User: How does a binder grip a site that combines an exposed strand edge, which needs hydrogen-bond partners, with greasy patches among glutamines and arginines? The target is a DUF3467 domain-containing protein.

Target sequence: MDTSSKAALNPGDVQGIVFTLDGVDELTFARILRDVMGEATFGRPLQIQAQEPRPGLSARLTVAFRRQDRTRAVTAMQRLKTLLLRYGVQVDSVRVPGPGEAM

Starting 93-residue minibinder: DNYVDRIITIVWTKKGILLVAILQDKDGDFLIIFRFGKRVLTVPVKVDPKDKSDYILHRVKNFLKDPDDEEPSEIEVYLFKNGDGSYSPFIEN

Predicted structure:
């Protein structure tokens, strides 16, 4: 039986949709993160990277995904936009990588 | 106290949520994984100054695997290097 390489992750295949959040405090960020952790839309095979707000540093949420999962990542991106509106959070920017762009 | 300006990666698995982070210490950086509020992995981040790749790969035994499940025997953790010296962890599972 040929079990030829389902190769290990190609690191160049990992992409991220990056939300930079303006004016979010630590408590609101924690509540957002709790809601994200409770929704299946953000689950496997996606991973969520969180960088909490600090003095001089905007909070960030990144939907990390393999290129093959881009459609699911875009769905999660749209859901995240809606969730952030529920908290009245101003999104400063959303960076969506091109189809061949790595993290 | 250690300073950590960190990115925390939330990874959903069939057996719960993992939180993956880097702890920066005076003796170097450590990859740390939490499950259910408990630290389940702590390993040093091995930096090779000659290695110019965009990531560091750690292969660790799969602490989530039961003997009779379909989970892989190892977890591969990719630490993507950011331009500011921090890492963005990503788990291949």
């Amino acid at each position: 039986m040929d079990t030829s390489s389902k190769a290990a992750l190609n690191p160049g295949d990992v992409q991220g949709i990056v939300f930079t959040l303006d004016g979010v405090d630590e408590l609101t960020f924690a509540r957002i993160l709790r809601d994200v952790m409770g929704e299946a839309t953000f689950g496997r095979p996606l991973q969520i990277q969180a960088q909490e707000p600090r003095p001089g540093l905007s909070a960030r949420l990144t939907v990390a995904f393999r290129r093959q999962d881009r459609t699911r990542a875009v769905t999660a991106m749209q859901r995240l936009k809606t969730l952030l509106l529920r908290y009245g959070v101003q999104v400063d920017s959303v960076r969506v990588p091109g189809p061949g762009e790595a993290m | 106290d250690n300073y950590v300006d960190r990115i925390i990666t939330i990874v959903w698995t069939k057996k719960g949520i993992l939180l993956v982070a880097i702890l920066q210490d005076k003796d170097g950086d450590f990859l740390i994984i939490f499950r259910f509020g408990k630290r389940v992995l702590t390993v040093p981040v091995k930096v090779d100054p000659k290695d110019k790749s965009d990531y560091i790969l750690h292969r660790v035994k799969n602490f989530l695997k039961d003997p009779d499940d379909e989970e892989p025997s190892e977890i591969e953790v990719y630490l993507f290097k950011n331009g500011d010296g921090s890492y963005s962890p990503f788990i291949e599972n």

Expert: Binder Ile8 and Ile10 pair backbones with target Ala50 and Ile48, while binder Pro89 and Ile91 hydrogen-bond to target Gln49 and Gln47. Nonpolar side chains pack around these bonds. All structures and outcomes here are computed predictions, so real binding may differ.

User: What do the binder mutations Lys65Asp and Phe90Glu do together?

Expert: Lys65, in a loop, has no steady partner, while Phe90, on a strand, lies against target Leu9, Val14, Gln47, Ala64 and Phe65. The pair is expected to hurt badly. Asp65 makes no lasting contact, Glu90 only grazes target Gln51, and the binder shifts. A carboxylate probably suits this largely nonpolar patch poorly, though the mutations are not separated here.

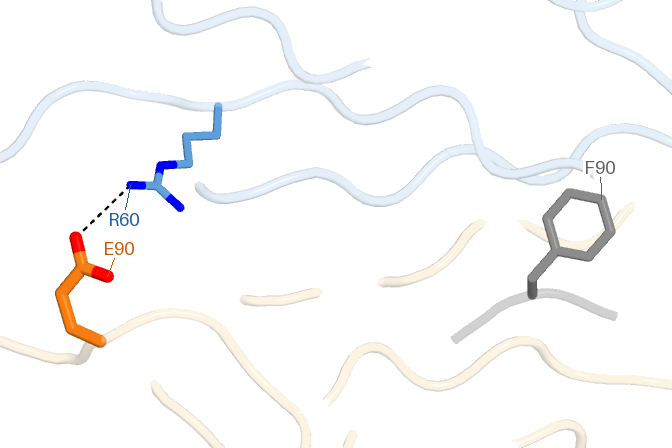
Phe90Glu with target Arg60, the old binder overlaid on the new pose (old side chain gray, new orange, target blue). Throughout, dashed lines are the polar contacts of just the one model drawn; the text counts only contacts that most of the models share.

User: What about Ser88Asn?

Expert: Ser88, on the same strand, brushes target Gln49 and Met103. This mutation is expected to hurt. Asn88 hydrogen-bonds to Gln49, but binder Tyr3 leaves target Arg54. The new bond may not repay the cost of stripping water from the amide.

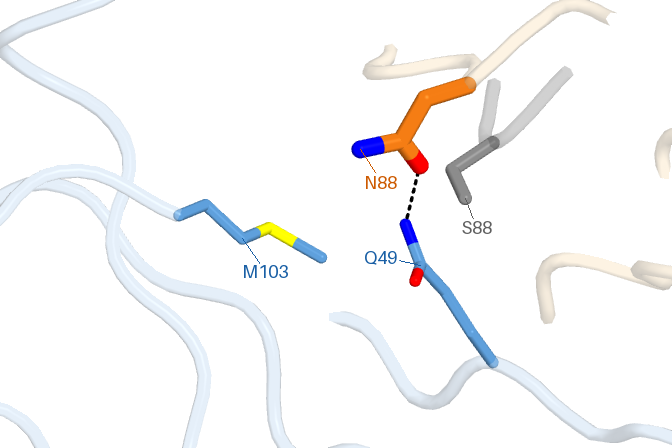
Ser88Asn with target Gln49 and Met103.

User: And Tyr78Leu with Phe80Pro?

Expert: These share a strand, Tyr78 touching target Leu9 and Pro11, and Phe80 touching Pro11 and Val14. Together the mutations are expected to hurt greatly. The binder repositions, putting Leu78 against target Val14, Gln47, Ala64 and Phe65, and Pro80 against Gln49. Losing both aromatic rings, or placing proline in a strand, could be responsible.

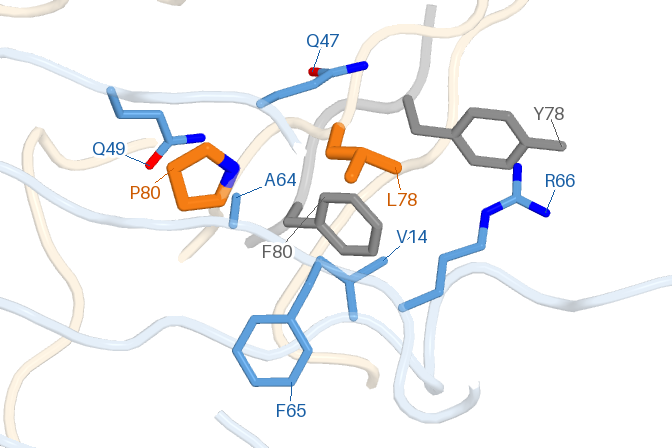
Tyr78Leu and Phe80Pro with target Val14, Gln47, Gln49 and Phe65, the old binder overlaid on the new pose.

User: How does Thr9Lys fare?

Expert: Thr9 sits in the pairing strand, against target Gln49. Lysine is expected to hurt severely, leaving the binder with no reliable placement. Threonine's compact, branched shape may support strand pairing better.

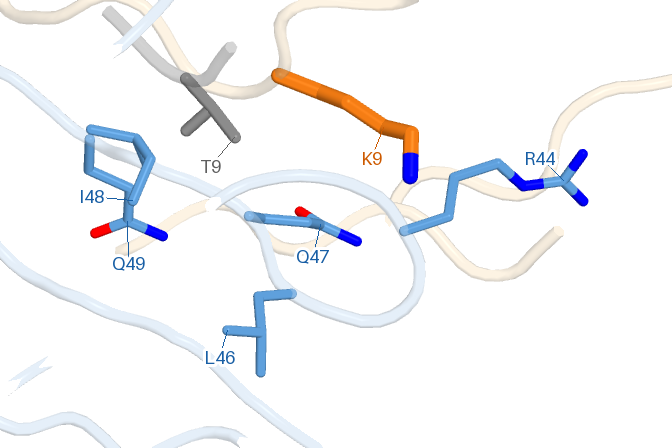
Thr9Lys with target Arg44, Gln47 and Gln49.

User: What happens with Ile91Trp?

Expert: Ile91 bonds through its backbone to target Gln47. Tryptophan there is expected to hurt. It reaches target Val14 as the binder moves, and binder Tyr78 trades target Leu9 for Val14. The bulky ring may not fit the original arrangement.

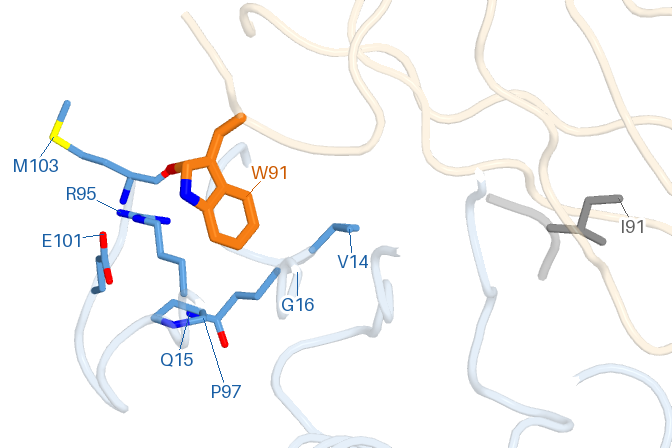
Ile91Trp with target Val14, Gln15 and Gly16, the old binder overlaid on the new pose.

User: Suppose Thr9Ser accompanies Tyr78Leu?

Expert: Thr9 meets target Gln49, and Tyr78 meets target Leu9 and Pro11. This variant is expected to hurt sharply, and no dependable pose emerges. Both side chains shrink, plausibly weakening packing, but neither can be blamed alone.

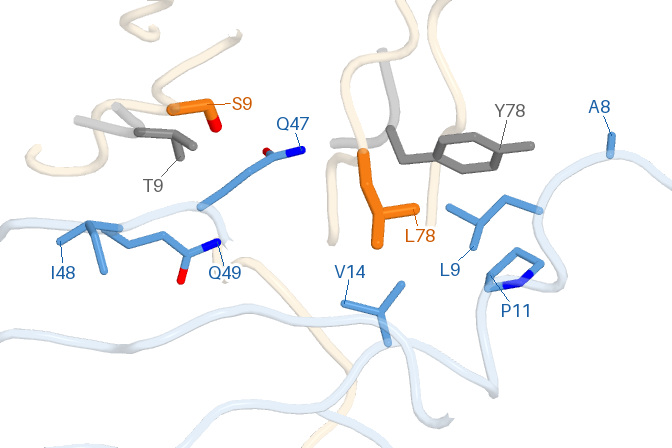
Thr9Ser and Tyr78Leu with target Leu9, Pro11 and Gln49, the variant overlaid on the earlier pose.

User: What does Ile10Ala do?

Expert: Besides pairing backbones, Ile10 nestles against target Met37 and Ile48. Trimming it is expected to hurt a great deal. Ala10 keeps the backbone bond and the Met37 contact but loses the packing against Ile48, while binder Trp12 loses target Val36. Strand pairing apparently needs nonpolar bulk alongside it.

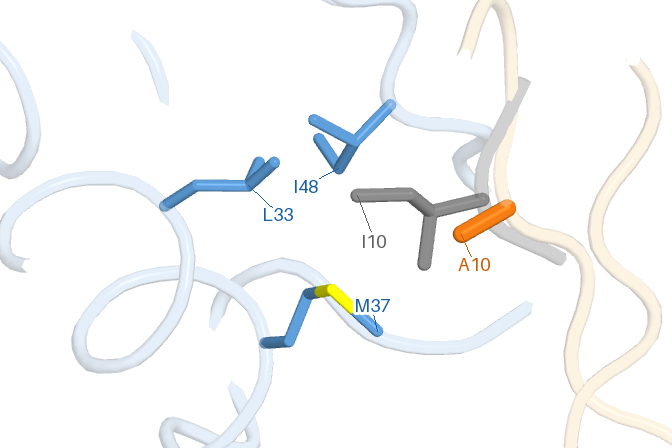
Ile10Ala with target Leu33, Met37 and Ile48.

User: And Asp5Asn plus Ile8Thr?

Expert: Both lie in the pairing strand, where Asp5 has no steady partner and Ile8 bonds to the backbone of target Ala50. The combination is expected to help and becomes the baseline. Thr8 keeps that bond, and Asn5 skims target Arg54. These small differences do not explain the gain or show which mutation matters.

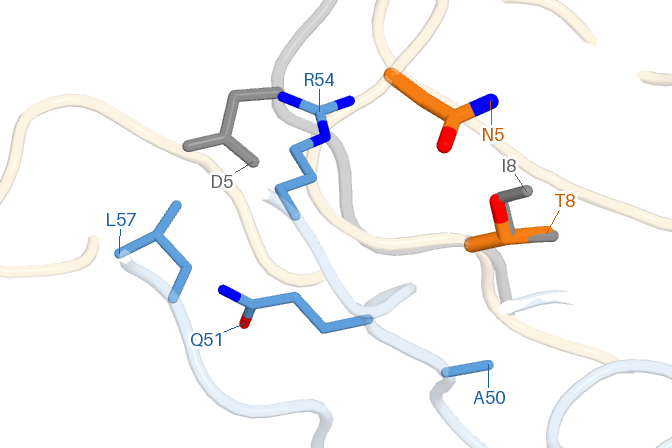
Asp5Asn and Ile8Thr with target Ala50, Gln51 and Arg54.

User: On that baseline, what about Phe90Leu?

Expert: Phe90 now touches target Arg66 as well as its earlier partners. Leucine is expected to hurt heavily. The binder shifts, and Leu90 rests against target Gln15 instead. Being nonpolar seems insufficient, as the patch probably needs a broad, flat ring.

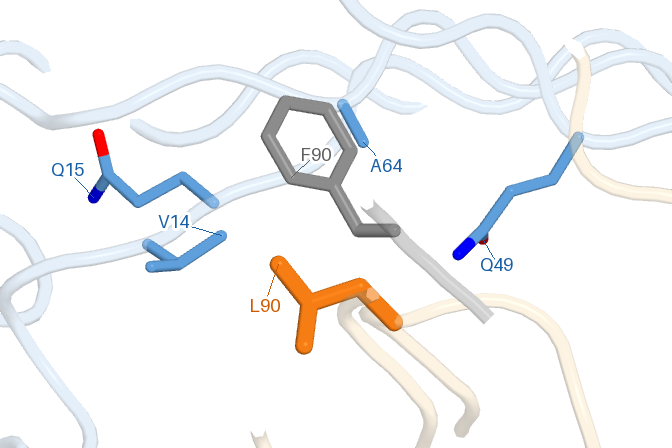
Phe90Leu with target Val14, Gln15, Gln49 and Ala64, the old binder overlaid on the new pose.

User: And Pro89Tyr, next door?

Expert: Pro89 bonds through its backbone to target Gln49. Tyrosine is expected to help, so it joins the baseline. That bond persists, binder Asn5 bonds to target Gln51, and binder Tyr78 and Phe80 reach target Ala8 and Leu9 respectively, although some packing on target Pro11 disappears. Replacing proline may let the strand settle more naturally.

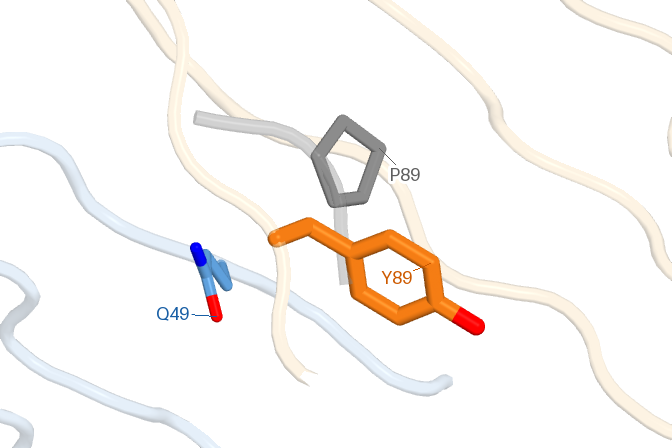
Pro89Tyr with target Gln49.

User: What comes of Trp12Leu?

Expert: Trp12, on the pairing strand, spans target Val36, Met37, Phe42, Gly43 and Ile48. The swap is expected to make little difference, and the baseline keeps tryptophan. Leu12 retains only Gly43, and some contacts elsewhere vanish, so the contacts leave this tolerance unexplained.

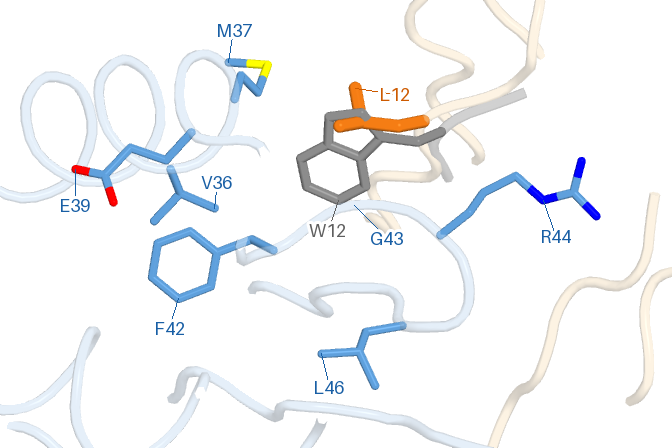
Trp12Leu with target Val36, Met37, Phe42 and Gly43.

User: How about Asp54Pro?

Expert: Asp54 lies in a loop, just within reach of target Pro11. This mutation is expected to help and is carried forward. Pro54 has no steady partner, but binder Trp12 gains target Arg44, and binder Asn82 gains target Gly100 and Glu101. Proline might act indirectly by stiffening the loop.

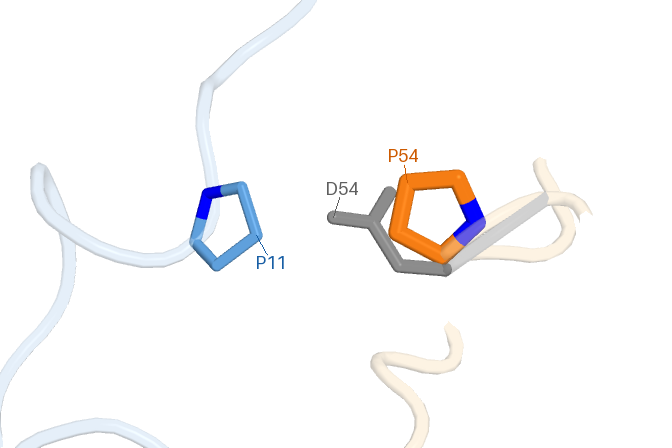
Asp54Pro with target Pro11.

User: What does Phe90Glu do by itself?

Expert: Phe90 still occupies the patch around target Leu9, Val14 and Phe65, beside Arg66. Glutamate alone is expected to hurt drastically, with no trustworthy pose remaining. The nearby positive charge apparently cannot make up for the missing ring.

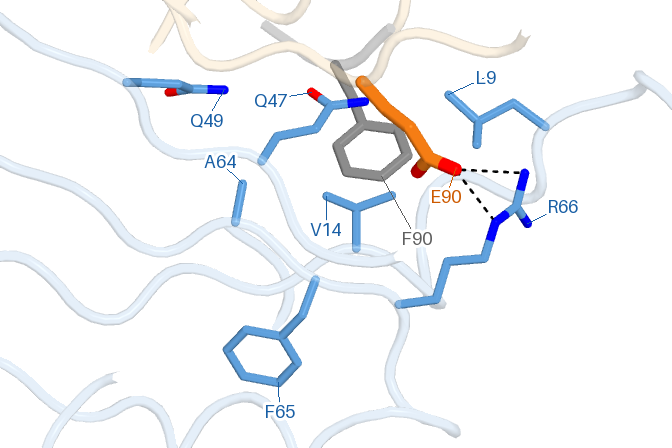
Phe90Glu with target Leu9, Val14, Phe65 and Arg66.

User: And Val11Lys with Ser88Thr?

Expert: Val11, in the pairing strand, leans on target Gln47. Ser88 now touches target Met103 and bonds to its backbone. Changing both is expected to hurt considerably. Lys11 loses Gln47 and merely grazes target Arg44, while Thr88 touches Met103 without the bond. Either loss, or repulsion between lysine and arginine, could contribute.

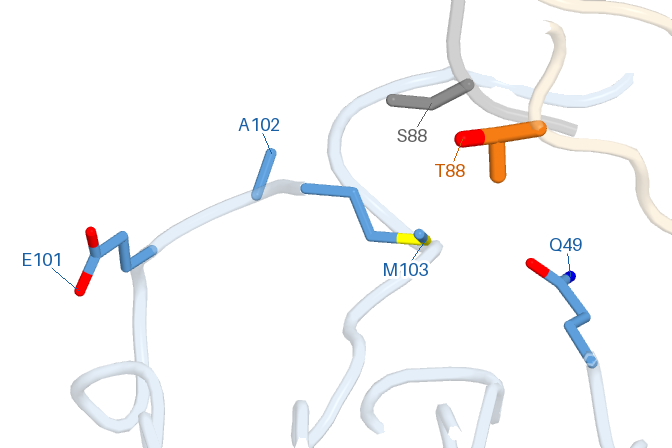
Ser88Thr with target Gln49, Glu101, Ala102 and Met103.

User: What about Ser86Ile?

Expert: Ser86, on the strand carrying Phe90, lightly touches target Ala102. Isoleucine is expected to hurt badly. It finds no steady partner, and binder Val11 and Trp12 lose target Gln47 and Val36 respectively, though binder Tyr3 gains contacts. The local contacts do not account for so large an effect.

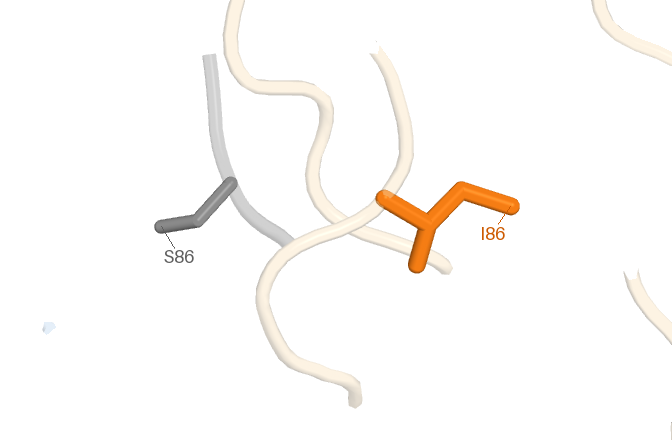
Ser86Ile, the old binder overlaid on the new pose, with no target residue close enough to draw.

User: And Ile7Trp?

Expert: Ile7, in the pairing strand, rests against target Gln51. Enlarging it is expected to hurt. Trp7 keeps the same partner, while binder Arg6 comes near target Arg54, possibly adding repulsion.

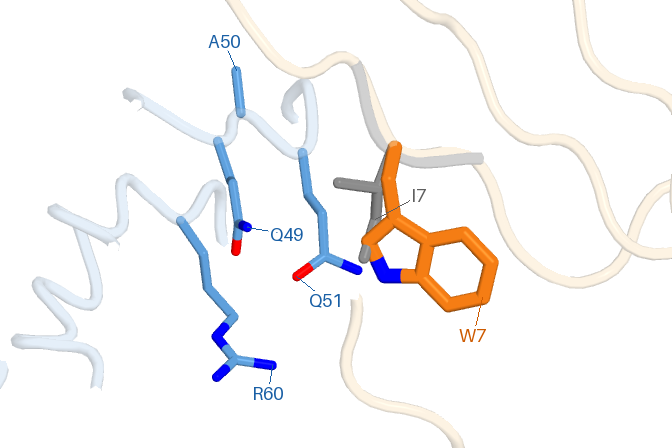
Ile7Trp with target Gln49, Ala50, Gln51 and Arg60.

User: Which design comes out best?

Expert: The variant carrying Asp5Asn, Ile8Thr, Asp54Pro and Pro89Tyr is predicted to be far better than the start, with a confidently modelled interface.

Its sequence is: DNYVNRITTIVWTKKGILLVAILQDKDGDFLIIFRFGKRVLTVPVKVDPKDKSPYILHRVKNFLKDPDDEEPSEIEVYLFKNGDGSYSYFIEN

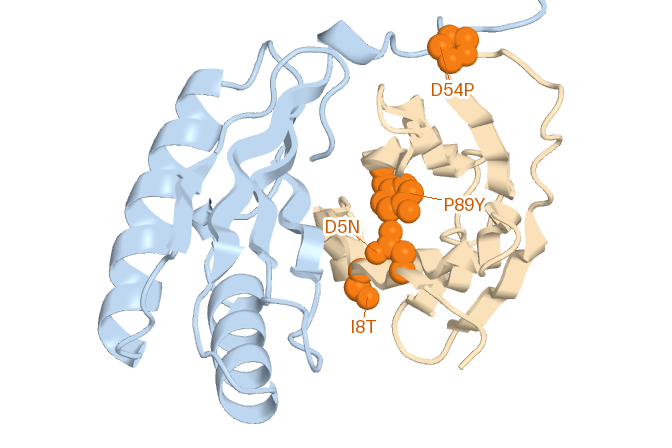
The final complex, target pale blue and binder pale orange, with side chains that differ from the start as orange spheres.

User: So what does this target want from a binder?

Expert: The predictions favor backbone bonds from binder positions 8, 10, 89 and 91 to the target strand running from Gln47 to Ala50. Two binder side chains most clearly carry the packing: aromatic Phe90 in the patch around target Leu9, Val14 and Phe65, and branched, nonpolar Ile10 against target Met37 and Ile48.

On the binder, they also favor compact Thr9, isoleucine at 7 and 91, small serines at 86 and 88, tyrosine over proline at strand position 89, and proline at loop position 54. Support for Asn5, Thr8, Val11 and the aromatic rings at 78 and 80 comes only from paired mutations, while position 12 tolerates leucine. The changes to avoid are glutamate or leucine at 90, alanine at 10, lysine at 9, isoleucine at 86, asparagine at 88, and tryptophan at 7 or 91.